The binder covered a mostly helical surface of a bacterial HPt domain-containing protein. At its centre, small glycine and alanine residues left a shallow patch beside hydrophobic side chains, with aspartates along one edge and basic residues along another.

Target sequence: MTTPIPVVIDQDLEDIVPGYLENRQKDIKDLNKALEEGDFQTASVLGHRMKGSGAGYGFDEITEIGKTIELAAKASDSSAIAEGVSRLVDYLERVEISYE

Starting binder, a 68-residue minibinder: VERQIKELRERIQRFIDKLGENYRKWLIANEPLSEAEIDAEVKGAKEFAAEELKGFEREQIAKIEAAN

The two are predicted to dock like this:
């Protein structure tokens, strides 16, 4: 059973957030490719960018996931990267946004 | 049309600046970084946000032009 993850976002961002989240879906594809190829450099860059964007939009969990992936990539820890990607997939499936 | 596009770009810039300030606050609270390191992180995050918003900007400009 999946439980919704409620997130409250600034109403001024309502037309911007969908594109932001769509780009995070693209990151999942890019991270899975990086894992398949052993490309820790790309995984580190993607994690770092995700860390740097999440909190600014109001998605603190995305920043935390990005930090986790970046640290795992710097440690060449493919298992930890994969766990971070699974957290991101799960988060994006479960997040329910309210604008205020 | 020119005025509406200018206002859109200003709105996007204001958001990017706010994103930078929010990320700065997070970095101060969560990372043991020097001021110079924080400045570099915020600059990079704002540059990345600007790059990701180009698609949104293009879509909004198209809507403005189609409405006029």

The binder met this surface mainly with its first two helices. Each variant was built on, and compared with, the best design so far, called the template. All structures and binding effects here came from computation, not from experiment.

## Variant 1: R11Q/Y23E/L53D

In the binder's first helix, R11 had bonded to the target's D12 backbone and D15, and Y23 had rested on target K51 and G52. In the second, L53 had grazed target I16 and Y57. The predicted effect of R11Q/Y23E/L53D on affinity was detrimental.

Q11 hydrogen-bonded to target D15, E23 reached the target's G56 backbone, and D53 lay against target I16. Losing a salt bridge, removing a ring and putting a charge against a hydrophobic residue could each have contributed.

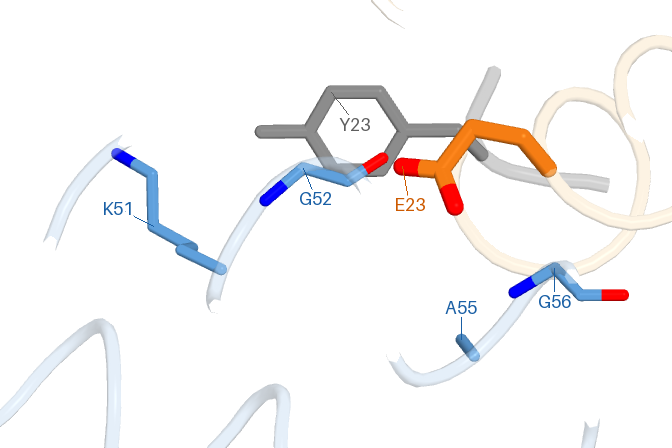
Y23E near target K51, G52, A55 and G56, with the old side chain gray, the new one orange and the target's residues blue. Throughout, dashed lines are the polar contacts of just the one model drawn; the discussion ignores those that don't recur across predictions.

## Variant 2: E52R

Binder E52, in the second helix, had touched target N23 and formed a salt bridge with target R24. Carrying E52R, the design was predicted to bind far more weakly than the template.

R52 still touched target N23 but brought a positive charge close to target R24, probably turning attraction into repulsion.

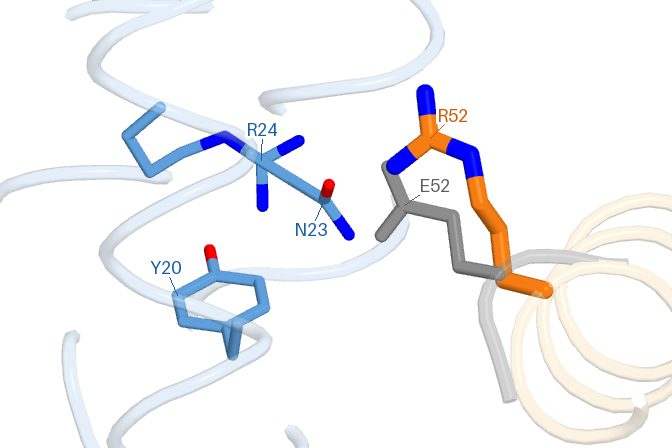
E52R with target Y20, N23 and R24.

## Variant 3: Y23E

This replacement, now made alone, removed the binder ring that had covered target K51 and G52. Modelled binding strength for the Y23E variant was lower than for the template.

E23 touched only target G52, which binder A45 no longer reached. Glycine leaves the backbone exposed, and a flat ring probably covered it better than a flexible carboxylate.

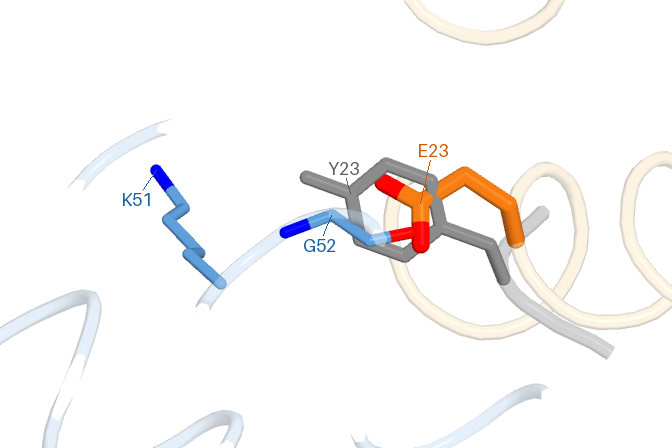
Y23E with target K51 and G52.

## Variant 4: E52H

Histidine replaced the binder glutamate that had paired with target R24 and touched target N23. The computed effect on affinity was detrimental.

H52 only brushed target N23, and a new hydrogen bond from binder N22 to the target's G56 backbone did not compensate. The loss was smaller than with arginine, as expected if a mostly neutral histidine forfeited the salt bridge without adding repulsion.

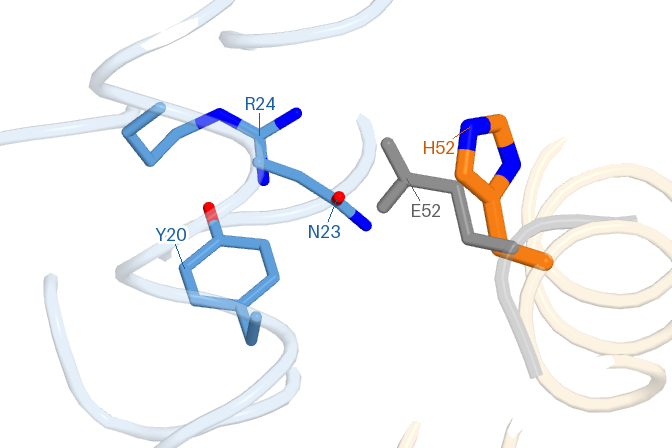
E52H with target Y20, N23 and R24.

## Variant 5: E41D

Binder E41, in the second helix, had hydrogen-bonded to target H48. With E41D, the design was predicted to bind more strongly, and it became the template.

D41 kept that bond, while binder F15 gained contact with target I16 and G56, and binder L53 with target I16. The shorter side chain may have held the same bond with less flexibility, or let the helices settle closer.

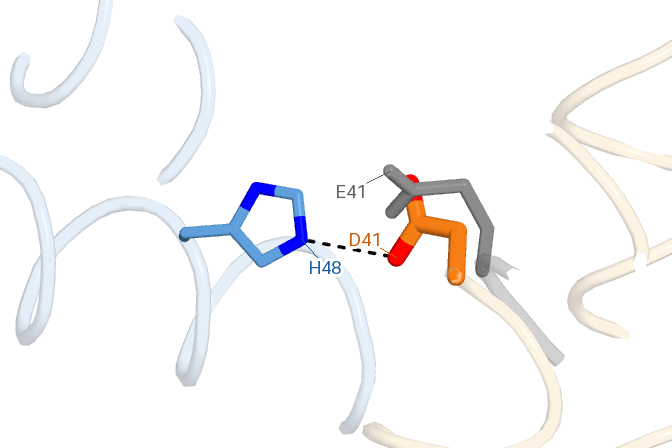
E41D with target H48.

## Variant 6: F15L/K25R/A45F

In the binder's first helix, F15 had touched target L13, I16, G56 and Y57, while K25 had no lasting partner. In the second, A45 had sat against target G52. Predicted binding strength for F15L/K25R/A45F was higher than for the template, and all three replacements were carried forward.

F45 spread over target G52 and S53, L15 kept only target I16, and R25 stayed free. Binder K18 formed salt bridges with target D10 and D12, although binder E31 lost its bridge to target K51. Better cover of the shallow patch was a plausible cause, but no replacement was tested alone.

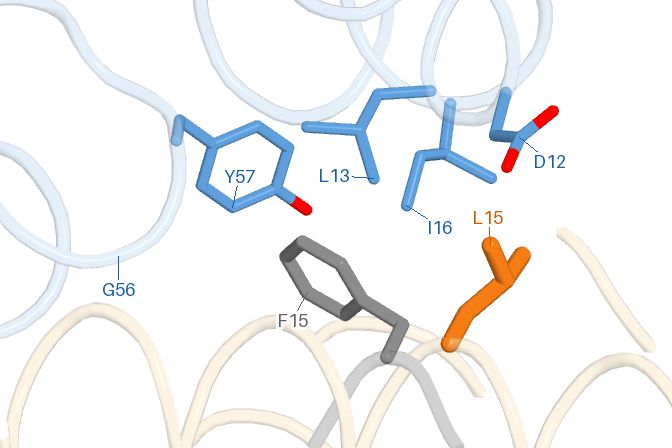
F15L with target D12, L13, I16, G56 and Y57.

## Variant 7: R11E/L53F/F56L

Binder R11 had bonded to target D12 and D15. In the second helix, L53 had touched target I16, and F56 both D15 and I16. The expected effect of R11E/L53F/F56L on affinity was detrimental, so the template stayed.

E11 placed a negative charge near target D12. F53 kept contact with target I16, but L56 scarcely reached it. Repulsion and thinner hydrophobic cover were both likely costs.

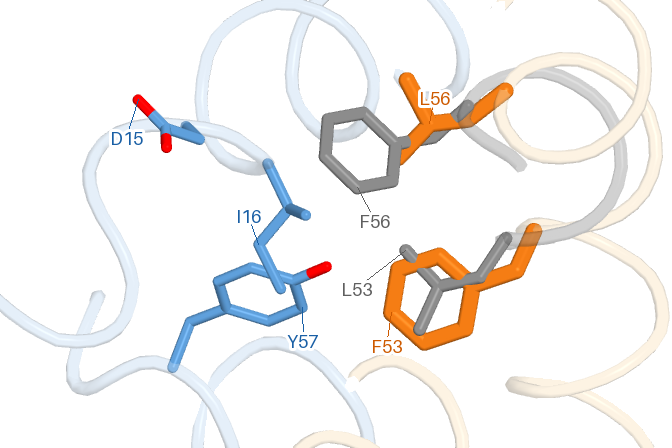
L53F and F56L with target D15, I16 and Y57.

## Variant 8: K18F/A49L/E65Y

Binder K18, in the first helix, had paired with target D10 and D12, whereas A49 and E65 in the second had no stable contacts. Carrying K18F/A49L/E65Y, the design was predicted to bind about as well as the template, which was kept.

F18 lay against target D10 and L13, L49 grazed target Y57, and Y65 made no lasting contact. New nonpolar contact may have offset the lost salt bridges.

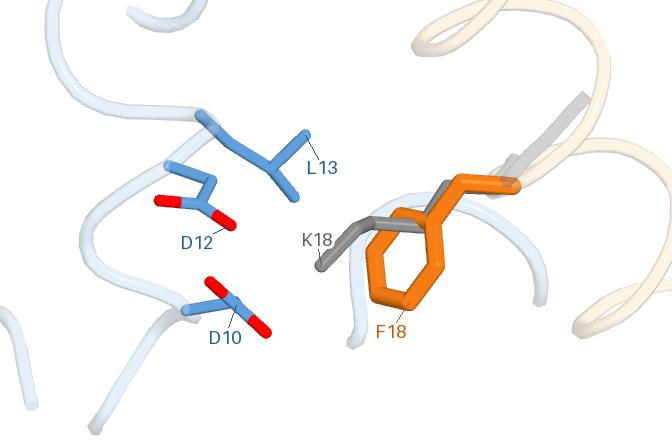
K18F with target D10, D12 and L13.

## Variant 9: F48P

Binder F48, in the second helix, had leaned on target R49. Computed binding strength for the F48P variant was roughly level with the template's, and proline was not adopted.

P48 still touched target R49, and binder E52 gained a hydrogen bond to target N23. The ring therefore seemed dispensable, though proline generally strains a helix.

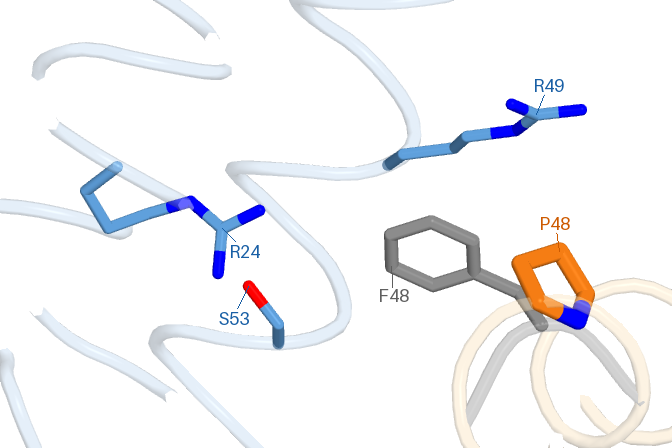
F48P with target R24, R49 and S53.

## Variant 10: R11Y/L19A/N22Y

Along the binder's first helix, R11 had bonded to target D12 and D15, L19 had touched target L13, G56 and Y57, and N22 had hydrogen-bonded to the target's G56 backbone. The predicted effect of R11Y/L19A/N22Y on affinity was detrimental.

Y11 hydrogen-bonded to the same partners but could form no salt bridge. A19 no longer reached target L13, and Y22 traded its backbone bond for one to target D10. Lost charge and lost hydrophobic bulk may both have mattered.

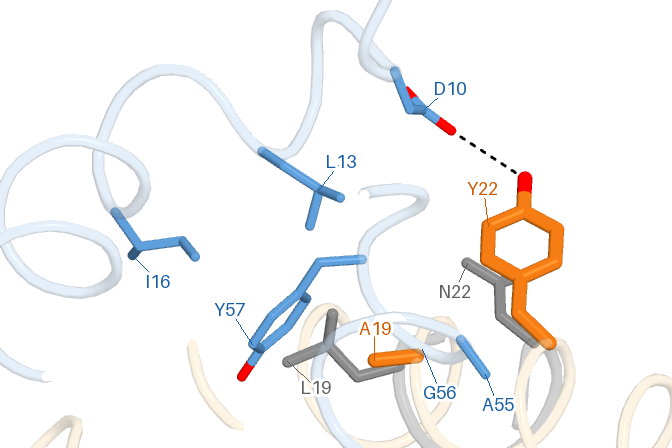
L19A and N22Y with target D10, L13, G56 and Y57.

## Variant 11: L15R/L19Y/E52R

Binder L15 had touched target I16, L19 had covered target L13, G56 and Y57, and E52 had paired with target R24. Carrying L15R/L19Y/E52R, the design was expected to bind far more weakly than the template.

The complex could not be modelled reliably, so its contacts were unknown. E52R had been very costly alone and may have accounted for much of the loss.

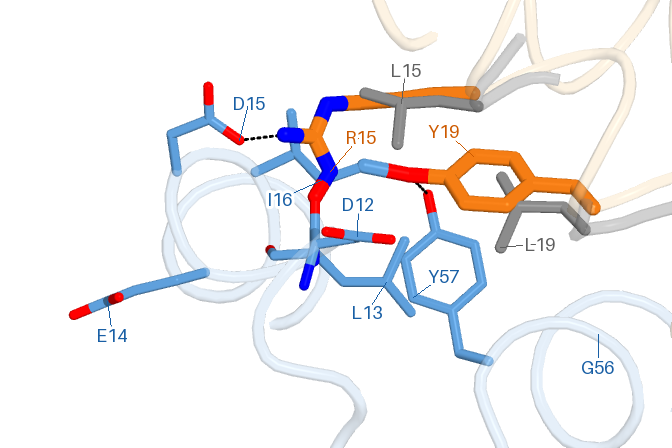
L15R and L19Y with target L13, I16, G56 and Y57.

## Variant 12: K18H/Y23R/F45N

Binder K18 had paired with target D10 and D12, Y23 had covered target G52, and F45 both G52 and S53. Modelled binding strength for K18H/Y23R/F45N was lower than for the template.

H18 hydrogen-bonded to target D10, while R23 and N45 bonded to the target backbone at K51 and G52 respectively. These bonds apparently did not repay the loss of the rings and the lysine's charge.

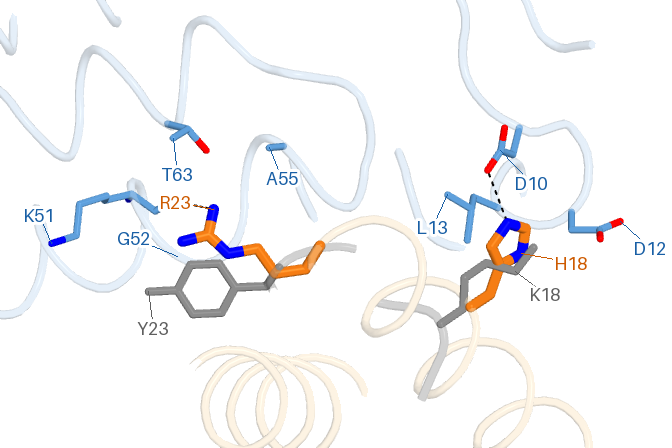
K18H and Y23R with target D10, D12, L13, K51 and G52.

## Variant 13: L15Q

Binder L15 had touched only target I16. Essentially no effect on affinity was predicted for L15Q, and leucine stayed.

Q15 touched target L13 and I16 and hydrogen-bonded to target D15 and the D12 backbone, but binder R11 lost its own bond to that backbone. The gains may have been cancelled by this loss and by the cost of removing water from an amide.

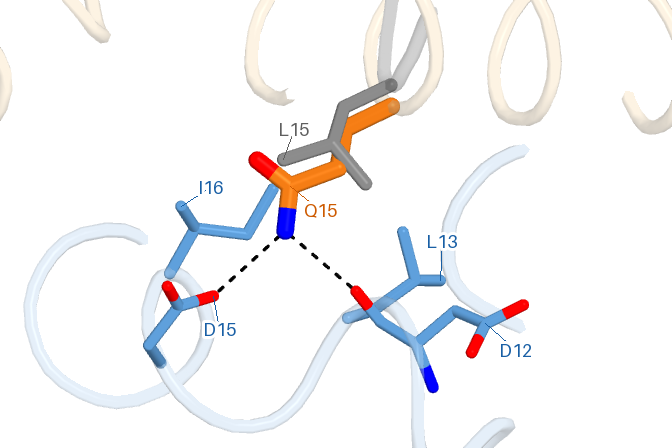
L15Q with target D12, L13, D15 and I16.

## Variant 14: Y23L/D41H/E52R

Binder Y23 had covered target G52, D41 had bonded to target H48, and E52 had paired with target R24. With Y23L/D41H/E52R, the design was predicted to bind far more weakly than the template.

L23 only skimmed target G52, A55 and G56, H41 had no stable partner, and R52 lay near another positive charge, target R49. The charge reversal could have sufficed, leaving the other replacements hard to judge.

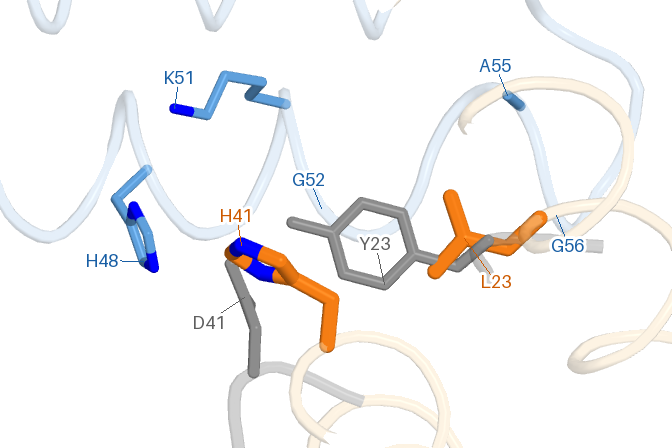
Y23L and D41H with target H48, G52, A55 and G56.

## Variant 15: L15I/N22L/E52Q

Binder L15 had touched target I16, N22 had bonded to the target's G56 backbone, and E52 had paired with target R24. Computed binding strength for L15I/N22L/E52Q was far lower than for the template.

I15 touched target L13 and I16. L22 stayed against target G56 without the hydrogen bond, and Q52 against target N23 without the salt bridge. The result fitted a need for negative charge at binder position 52, though the other replacements may have added to the loss.

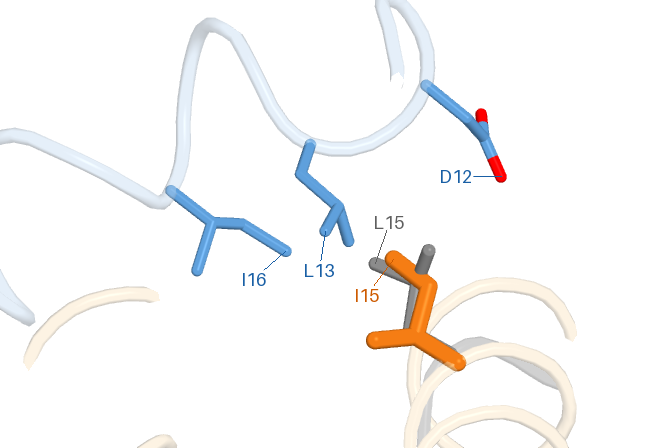
L15I with target D12, L13 and I16.

## Variant 16: R9K/G20A/G44A

Binder R9 and G20 in the first helix, and G44 in the second, had made no lasting contact with the target. No appreciable effect on affinity was expected from R9K/G20A/G44A, and the template was kept.

The new residues also stayed clear of the target, which probably explained the result.

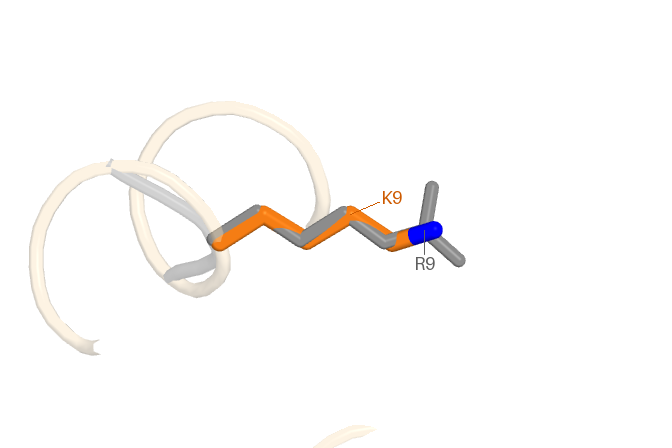
R9K, with no target residue close enough to be drawn.

## The resulting design

The best design was variant 6, carrying F15L/K25R/E41D/A45F. Its interface was modelled with confidence, and it was predicted to bind far better than the starting binder.

Final sequence: VERQIKELRERIQRLIDKLGENYRRWLIANEPLSEAEIDADVKGFKEFAAEELKGFEREQIAKIEAAN

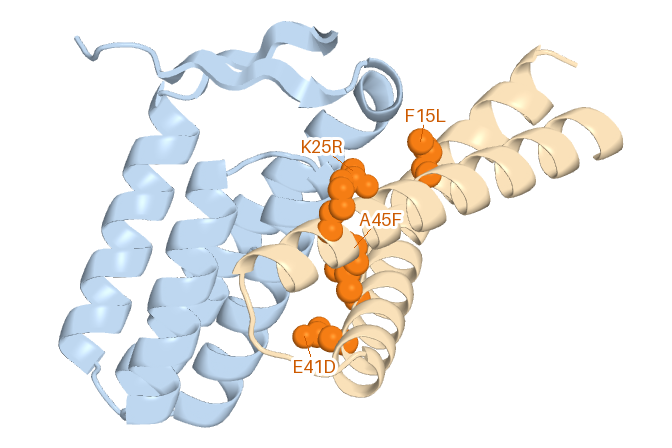
The whole final complex, with the target pale blue, the binder pale orange and the side chains that differ from the start as orange spheres.

## What this target wanted

The predictions most clearly favored a negative charge at binder position 52, facing target R24. Every replacement there came with a predicted loss, and arginine especially was one to avoid. They also favored tyrosine over glutamate at binder position 23, above target G52, and aspartate over glutamate at position 41, beside target H48.

Evidence from combined replacements was less certain. It favored binder F45 over target G52 and S53, hydrophobic binder L19, L53 and F56 around target L13, I16 and Y57, binder N22 bonding to the target's G56 backbone, and a positive binder R11 facing target D12 and D15. Binder positions 15, 18 and 48 accepted some quite different side chains with little predicted change.

Overall, the predictions favored covering the shallow centre with aromatic and hydrophobic residues and complementing the charged edges. They disfavored bringing like charges together or trading central rings for polar side chains, even when new hydrogen bonds formed.